Scientist: The target is a RidA family protein from Phycisphaerales: MPHQRQRVLTGTTWEERNGYARAVRVGPFVYVSGTIAADEAGNIHAPESTFLQTMYALDKIEGALEKLGATKRDVVRTRIFVKHIRNQDDAGRAHLEFFGDLMPCCTMLEVSALASPMALVEIEVDAVIAAELPGG

The starting minibinder is: DRREFQRLFLEAFRFYRRSYDRGSGSPLAIEAFRLAVSALEDYDEAPDDPEAARRLAAARDALRELLRRLQ

Computed backbone of the complex, before any changes:
């Protein structure tokens, strides 16, 4: 029986225009696309705060995980792309508050640009629903 | 106590984001979250300092009030 590919679409024009989903699940494996703190109208939340944008993006990611039957407890890796490396501590603090003692793997990098000029951070996430792995 | 503050913070932020449609970025809500983070950072640096504990308790009460308004 082939593994079904489940997708989450959040209704942004970018998803349809550029041919990507918010999140994709294949079996126990869940992947969430790079997510910024944009609302449905495309406006960036708290344009001067990396901390608040990180919290916002992580909450969007959590919603996508939940639609695919996963939770933040299933996250094994985050990748955080910050506009300015001097703001890494703000993104890191949001990551700490959001994940607590779950402690997923994390990569944080400065990037020269993000798709929206007011975006200070973008986050992608990999998750594995361990209870659905073979043998376990 | 520290763990309970974290849960309240995340719950309040979840309602803030998901209840707020257009015009996200309310100055009052943003300020409440900024003060909460500041109080939490101070507490983490000096958890035995009564002043840090007092500020964390005040931030907790402000987050509860914000959560009540959002619900």
């Amino acid at each position: 029986m082939p593994h079904q590919r489940q997708r989450v679409l959040t209704g942004t024009t970018w998803e349809e225009r550029n041919g990507y989903a918010r999140a994709v699940r294949v079996g126990p494996f869940v992947y969430v696309s790079g997510t910024i703190a944009a609302d449905e109208a495309g406006n960036i939340h708290a344009p001067e705060s990396t901390f608040l944008q990180t919290m916002y993006a992580l909450d969007k990611i959590e919603g996508a995980l939940e639609k695919l039957g996963a939770t933040k407890r299933d996250v094994v890796r985050t990748r955080i792309f910050v506009k300015h490396i001097r703001n890494q501590d703000d993104a890191g603090r949001a990551h700490l508050e959001f994940f607590g003692d779950l402690m997923p793997c994390c990569t944080m990098l400065e990037v020269s640009a993000l798709a929206s000029p007011m975006a200070l951070v973008e986050i992608e996430v990999d998750a594995v629903i361990a209870a659905e792995l073979p043998g376990g | 106590d520290r763990r309970e503050f974290q849960r309240l913070f995340l719950e309040a932020f979840r309602f803030y984001r998901r209840s707020y449609d257009r015009g996200s970025g309310s100055p009052l809500a943003i300020e409440a979250f900024r003060l909460a983070v500041s109080a939490l950072e101070d507490y983490d640096e000096a958890p035995d300092d009564p002043e840090a504990a007092r500020r964390l308790a005040a931030a907790r009460d402000a987050l509860r009030e914000l959560l009540r308004r959002l619900q």

Colleague: All structures and binding effects here are computed estimates, untested by experiment.

Scientist: The first trial is L40→D, in the binder's second helix, where leucine rests against the target's E97. What is the expected effect?

Colleague: It is expected to diminish binding, so the starting design remains the reference. No reliable complex emerges, perhaps because aspartate puts a negative charge beside E97.

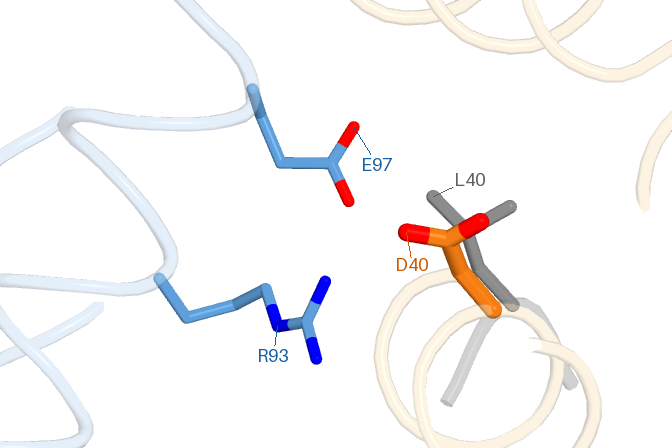
L40→D near target R93 and E97, with the old side chain gray, the new one orange and target residues blue. The close-ups each come from a single predicted structure, whose polar contacts are dashed; the text goes by what most predictions agree on, which may be fewer bonds.

Scientist: Next is R17→Y/I30→V. In the first helix, R17 lies against target Y56, D59 and K60, forming a salt bridge with D59; in the second, I30 contacts target L52. Is the target held more firmly?

Colleague: No, far less firmly in the prediction, and the binder's placement is uncertain. Losing the salt bridge is a plausible cause, but the mutations aren't tested separately.

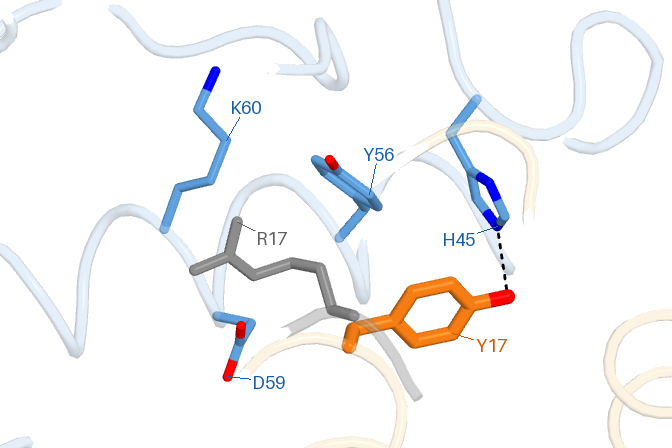
R17→Y with target H45, Y56, D59 and K60.

Scientist: G25→R changes a loop glycine with no lasting target contact. Does it damage the interface?

Colleague: No, it likely benefits binding, and this becomes the reference. R25 forms a salt bridge with target D39, and binder D21 now meets target E40. A long, positive side chain seems to suit this acidic target loop.

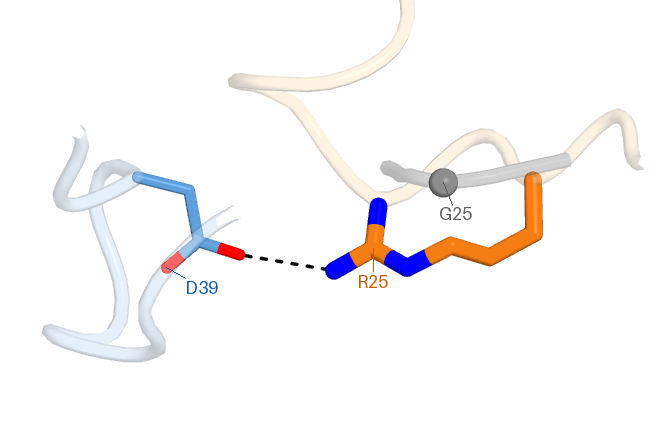
G25→R with target D39, the old binder superimposed on the new pose.

Scientist: Y16, in the first helix, lies against target H45 and hydrogen-bonds to it. Does Y16→L strengthen binding?

Colleague: No, predicted binding weakens. Leucine only grazes H45. Binder F13 gains contact with target L52, but binder R14 loses its salt bridge to target E66, and D21 leaves E40. H45 probably prefers a ring that can hydrogen-bond.

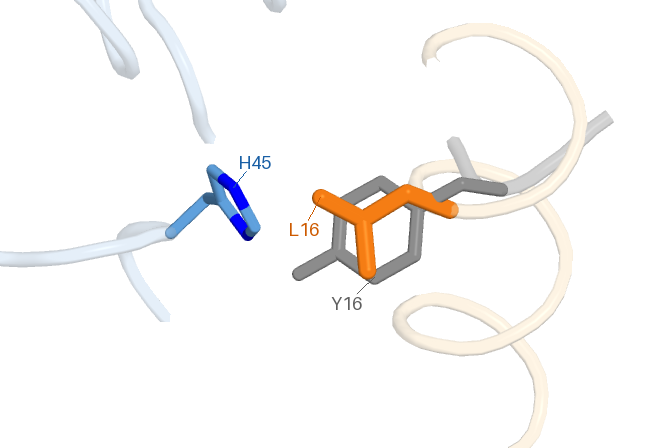
Y16→L with target H45.

Scientist: F13, also in the first helix, sits against target M55 and Y56. Is F13→W better, worse or equivalent?

Colleague: It is predicted to be much worse. Tryptophan adds contact with target L52 and a hydrogen bond to D59, but binder F9, L10 and R14 lose contact or pairing with target M55, F98 and E66, respectively. The larger ring may unseat its neighbors.

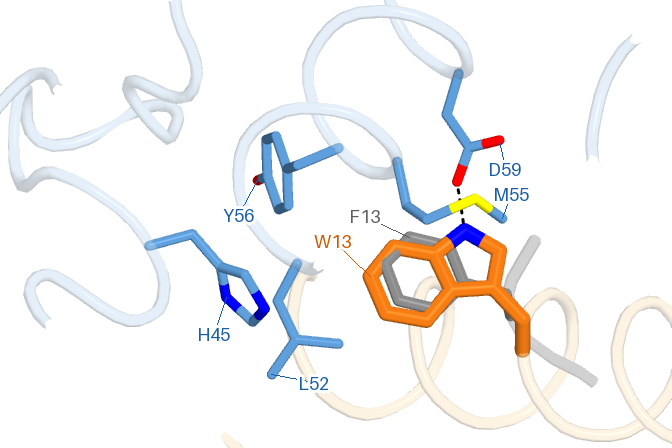
F13→W with target H45, L52, M55, Y56 and D59.

Scientist: L10, a helical turn earlier, touches target E97 and F98. What should L10→A do?

Colleague: It is expected to diminish binding sharply, and the model finds no dependable arrangement. Alanine is probably too short to preserve the hydrophobic contact with F98.

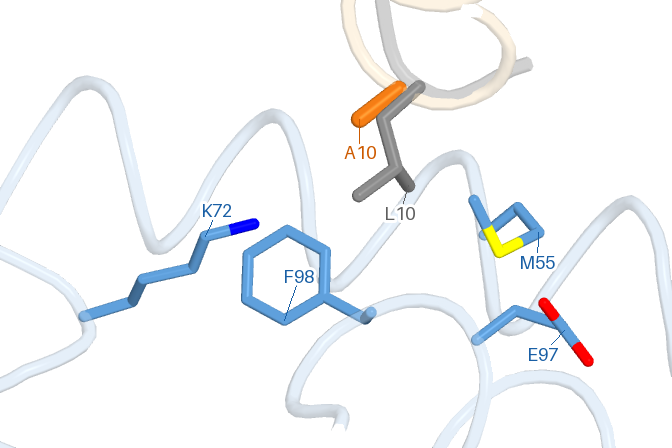
L10→A with target M55, K72, E97 and F98.

Scientist: L40→V returns to the leucine against target E97. Is the grip firmer than the reference's?

Colleague: Yes, it is modeled as firmer, and this is the new reference. Valine just brushes target R93 and E97, and binder Q6 stops packing against E97, so the contacts don't explain the gain. A small, uncharged residue may simply fit better than either leucine or aspartate.

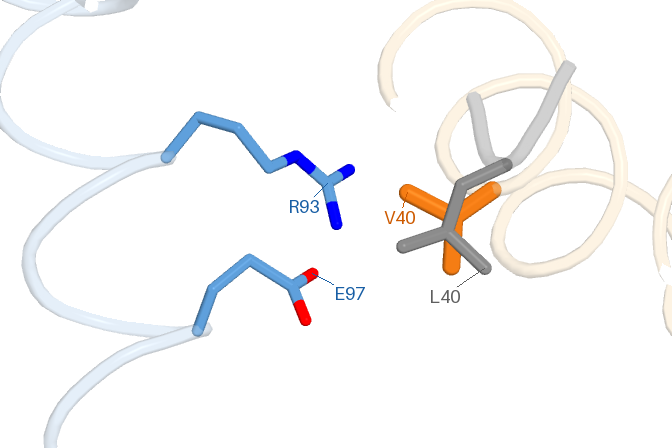
L40→V with target R93 and E97.

Scientist: Now Y20→R/E41→D. First-helix Y20 contacts target H45, while second-helix E41 lies along target R93 in a salt bridge. Does the interface suffer?

Colleague: Yes, binding likely suffers badly, with no trustworthy pose. Arginine removes an aromatic partner for H45, and aspartate shortens the reach toward R93. Either or both could be responsible.

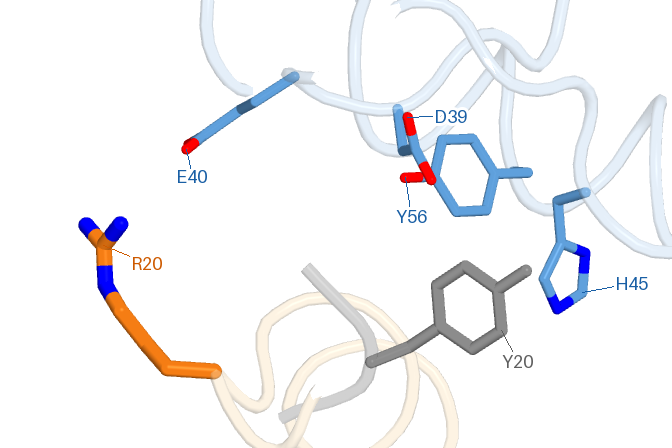
Y20→R with target D39, E40, H45 and Y56, the variant superimposed on the earlier pose.

Scientist: F13→L/V40→R replaces the ring against target M55 and Y56, and the valine skimming R93 and E97. Does stronger binding result?

Colleague: No, computed binding weakens greatly and the docking is unresolved. Leucine may underfill the ring's space, or arginine may crowd R93 with a like charge; this trial can't distinguish them.

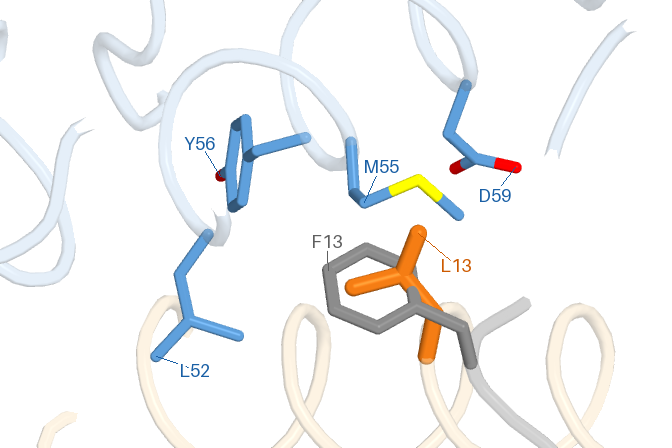
F13→L with target L52, M55, Y56 and D59.

Scientist: I30 makes only glancing contact with target L52 in the reference. How does I30→L rate?

Colleague: About equivalent in the prediction, so the reference stays. Leucine settles more fully against L52, but that hydrophobic contact apparently adds little.

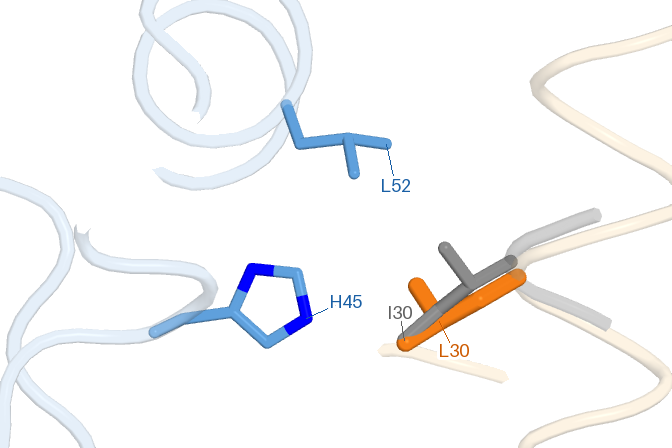
I30→L with target H45 and L52.

Scientist: L35→Y/E41→R alters the second helix, where L35 has no consistent target partner and E41 pairs with target R93. What is the expected effect?

Colleague: Little change is expected, and neither is kept. Y35 also finds no steady partner. R41 sits near the like-charged R93 but forms a salt bridge with target D90, so one pairing may substitute for the other.

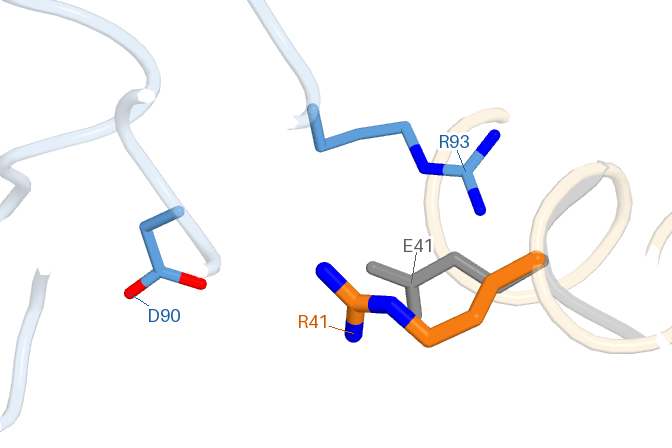
E41→R with target D90 and R93.

Scientist: In Y16→H/V37→E, the tyrosine hydrogen-bonds to target H45, and the second-helix valine touches target F51. Is the target bound more firmly?

Colleague: Yes, the prediction is firmer binding, and both enter the reference. H16 preserves the packing and hydrogen bond with H45. E37 still touches F51 and forms a salt bridge to target R93, despite negative D90 nearby, while binder D44 loses its bridge to R93. Binder D21 also gains a backbone hydrogen bond with target E40. The new charge pairing may help, but neither mutation can be credited alone.

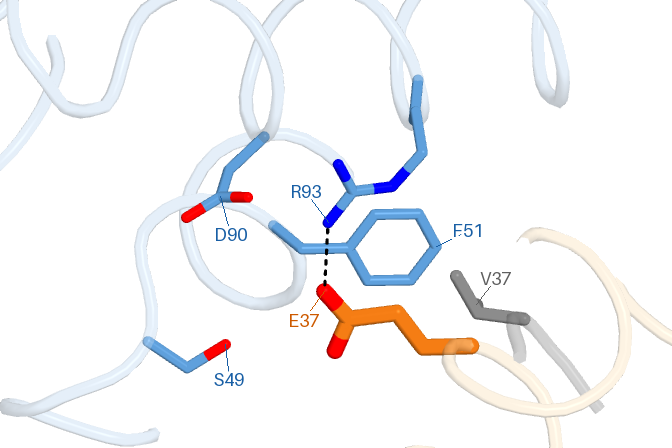
V37→E with target S49, F51, D90 and R93.

Scientist: R17→D reverses the charge of the arginine that spans target Y56, D59 and K60. Is that damaging?

Colleague: Yes, binding likely suffers severely, and no convincing complex forms. Aspartate would repel D59 and lacks arginine's length. The earlier tyrosine also lacks the positive charge, consistent with that salt bridge mattering.

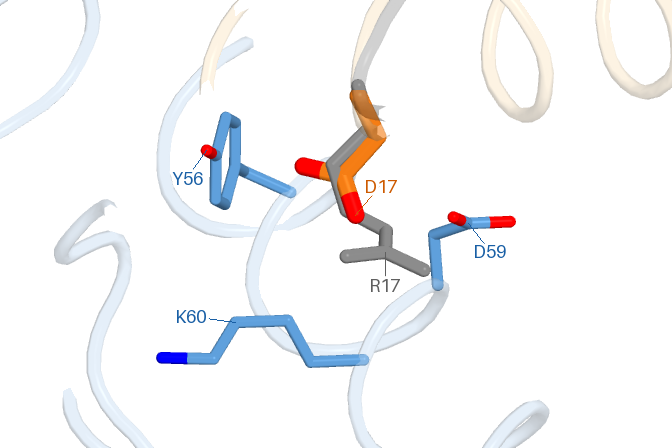
R17→D with target Y56, D59 and K60, the variant superimposed on the earlier pose.

Scientist: R3, at the start of the first helix, scarcely reaches target D101. Does R3→L strengthen binding?

Colleague: No, predicted binding roughly matches the reference, which stays. Leucine makes no persistent contact, suggesting this edge position contributes little.

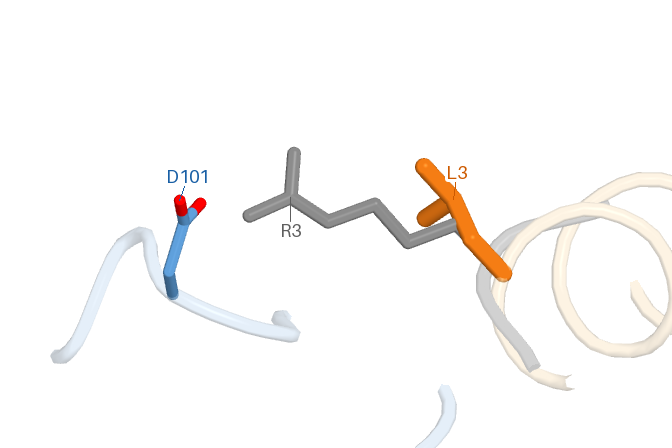
R3→L with target D101.

Scientist: I30 now lightly touches target H45 and L52. Is I30→M better, worse or equivalent?

Colleague: Roughly equivalent as modeled, so it isn't adopted. Methionine reaches target H45 and A46, and binder D21 gains a backbone hydrogen bond to target Y56. As with leucine, fuller contact here seems to bring no advantage.

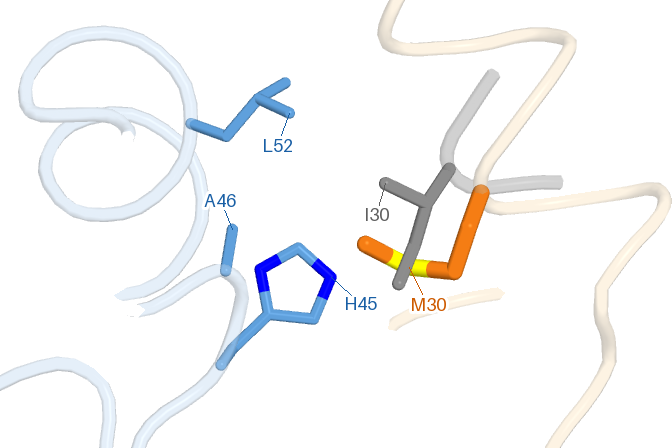
I30→M with target H45, A46 and L52.

Scientist: D21, in the first helix, nestles against target D39 and E40 despite their like charges, and hydrogen-bonds to Y56 and the E40 backbone. What about D21→W?

Colleague: It is expected to diminish binding greatly, leaving the pose in doubt. A bulky ring probably can't reproduce aspartate's compact hydrogen bonding.

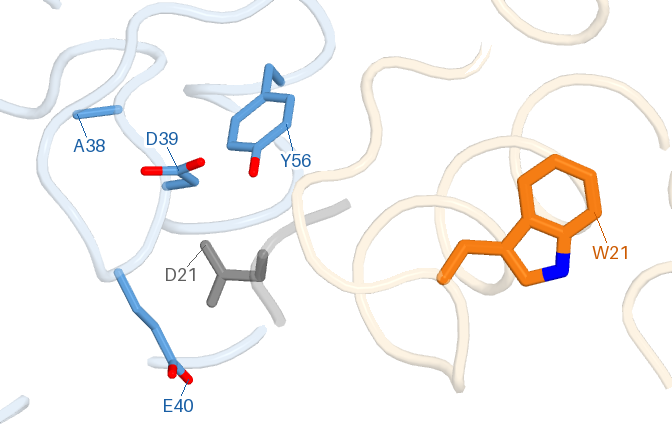
D21→W with target A38, D39, E40 and Y56, the variant superimposed on the earlier pose.

Scientist: L10→F changes the leucine resting on target F98. Does it hold the target more firmly?

Colleague: No, far less firmly according to the model. Phenylalanine touches target M55, E97 and F98, but binder Q6 and R14 lose their packing on target E97 and D59. Together with the alanine result, this suggests a space sized for leucine.

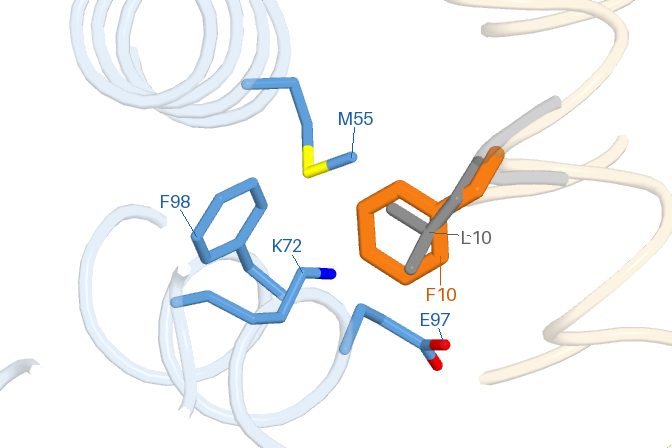
L10→F with target M55, K72, E97 and F98.

Scientist: Which design is best overall?

Colleague: The one carrying Y16→H/G25→R/V37→E/L40→V, with a confidently modeled interface and far better predicted binding than the start: DRREFQRLFLEAFRFHRRSYDRGSRSPLAIEAFRLAESAVEDYDEAPDDPEAARRLAAARDALRELLRRLQ

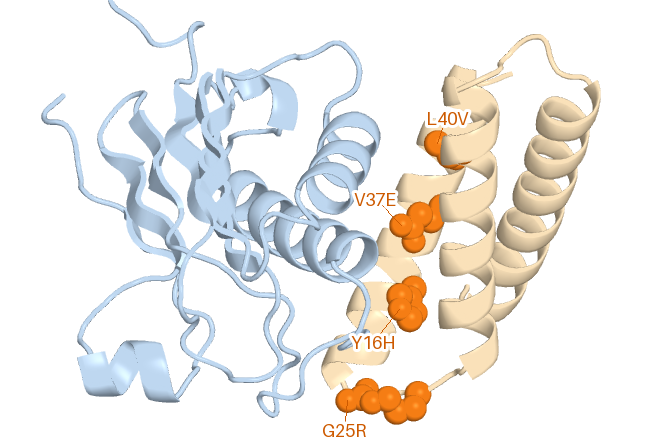
The final complex, with the target pale blue, the binder pale orange and the side chains that differ from the start as orange spheres.

Scientist: What does this target want from a binder?

Colleague: The predictions favor closely fitted hydrophobic side chains along the first helix: F9, L10 and F13 against target F51, M55, Y56 and F98. Target H45 is served by a hydrogen-bonding ring at binder position 16, with Y20 alongside.

Around that core, they favor positive binder residues facing the target's acids: R17 at D59, R25 at D39 and, though untested by mutation, R14 at D59, E62 and E66. Compact binder D21 hydrogen-bonds to target E40 and Y56. On the second helix, E37 and E41 pair with target R93, and position 40 does best with small, uncharged valine. Binder positions 3, 30 and 35 tolerate some change, as does 41 when arginine can reach target D90.

The predictions argue against shrinking or enlarging L10, tryptophan at 13 or 21, leucine at 16 and aspartate at 17 or 40. Extra contacts at one position seem of little value when they cost its neighbors theirs.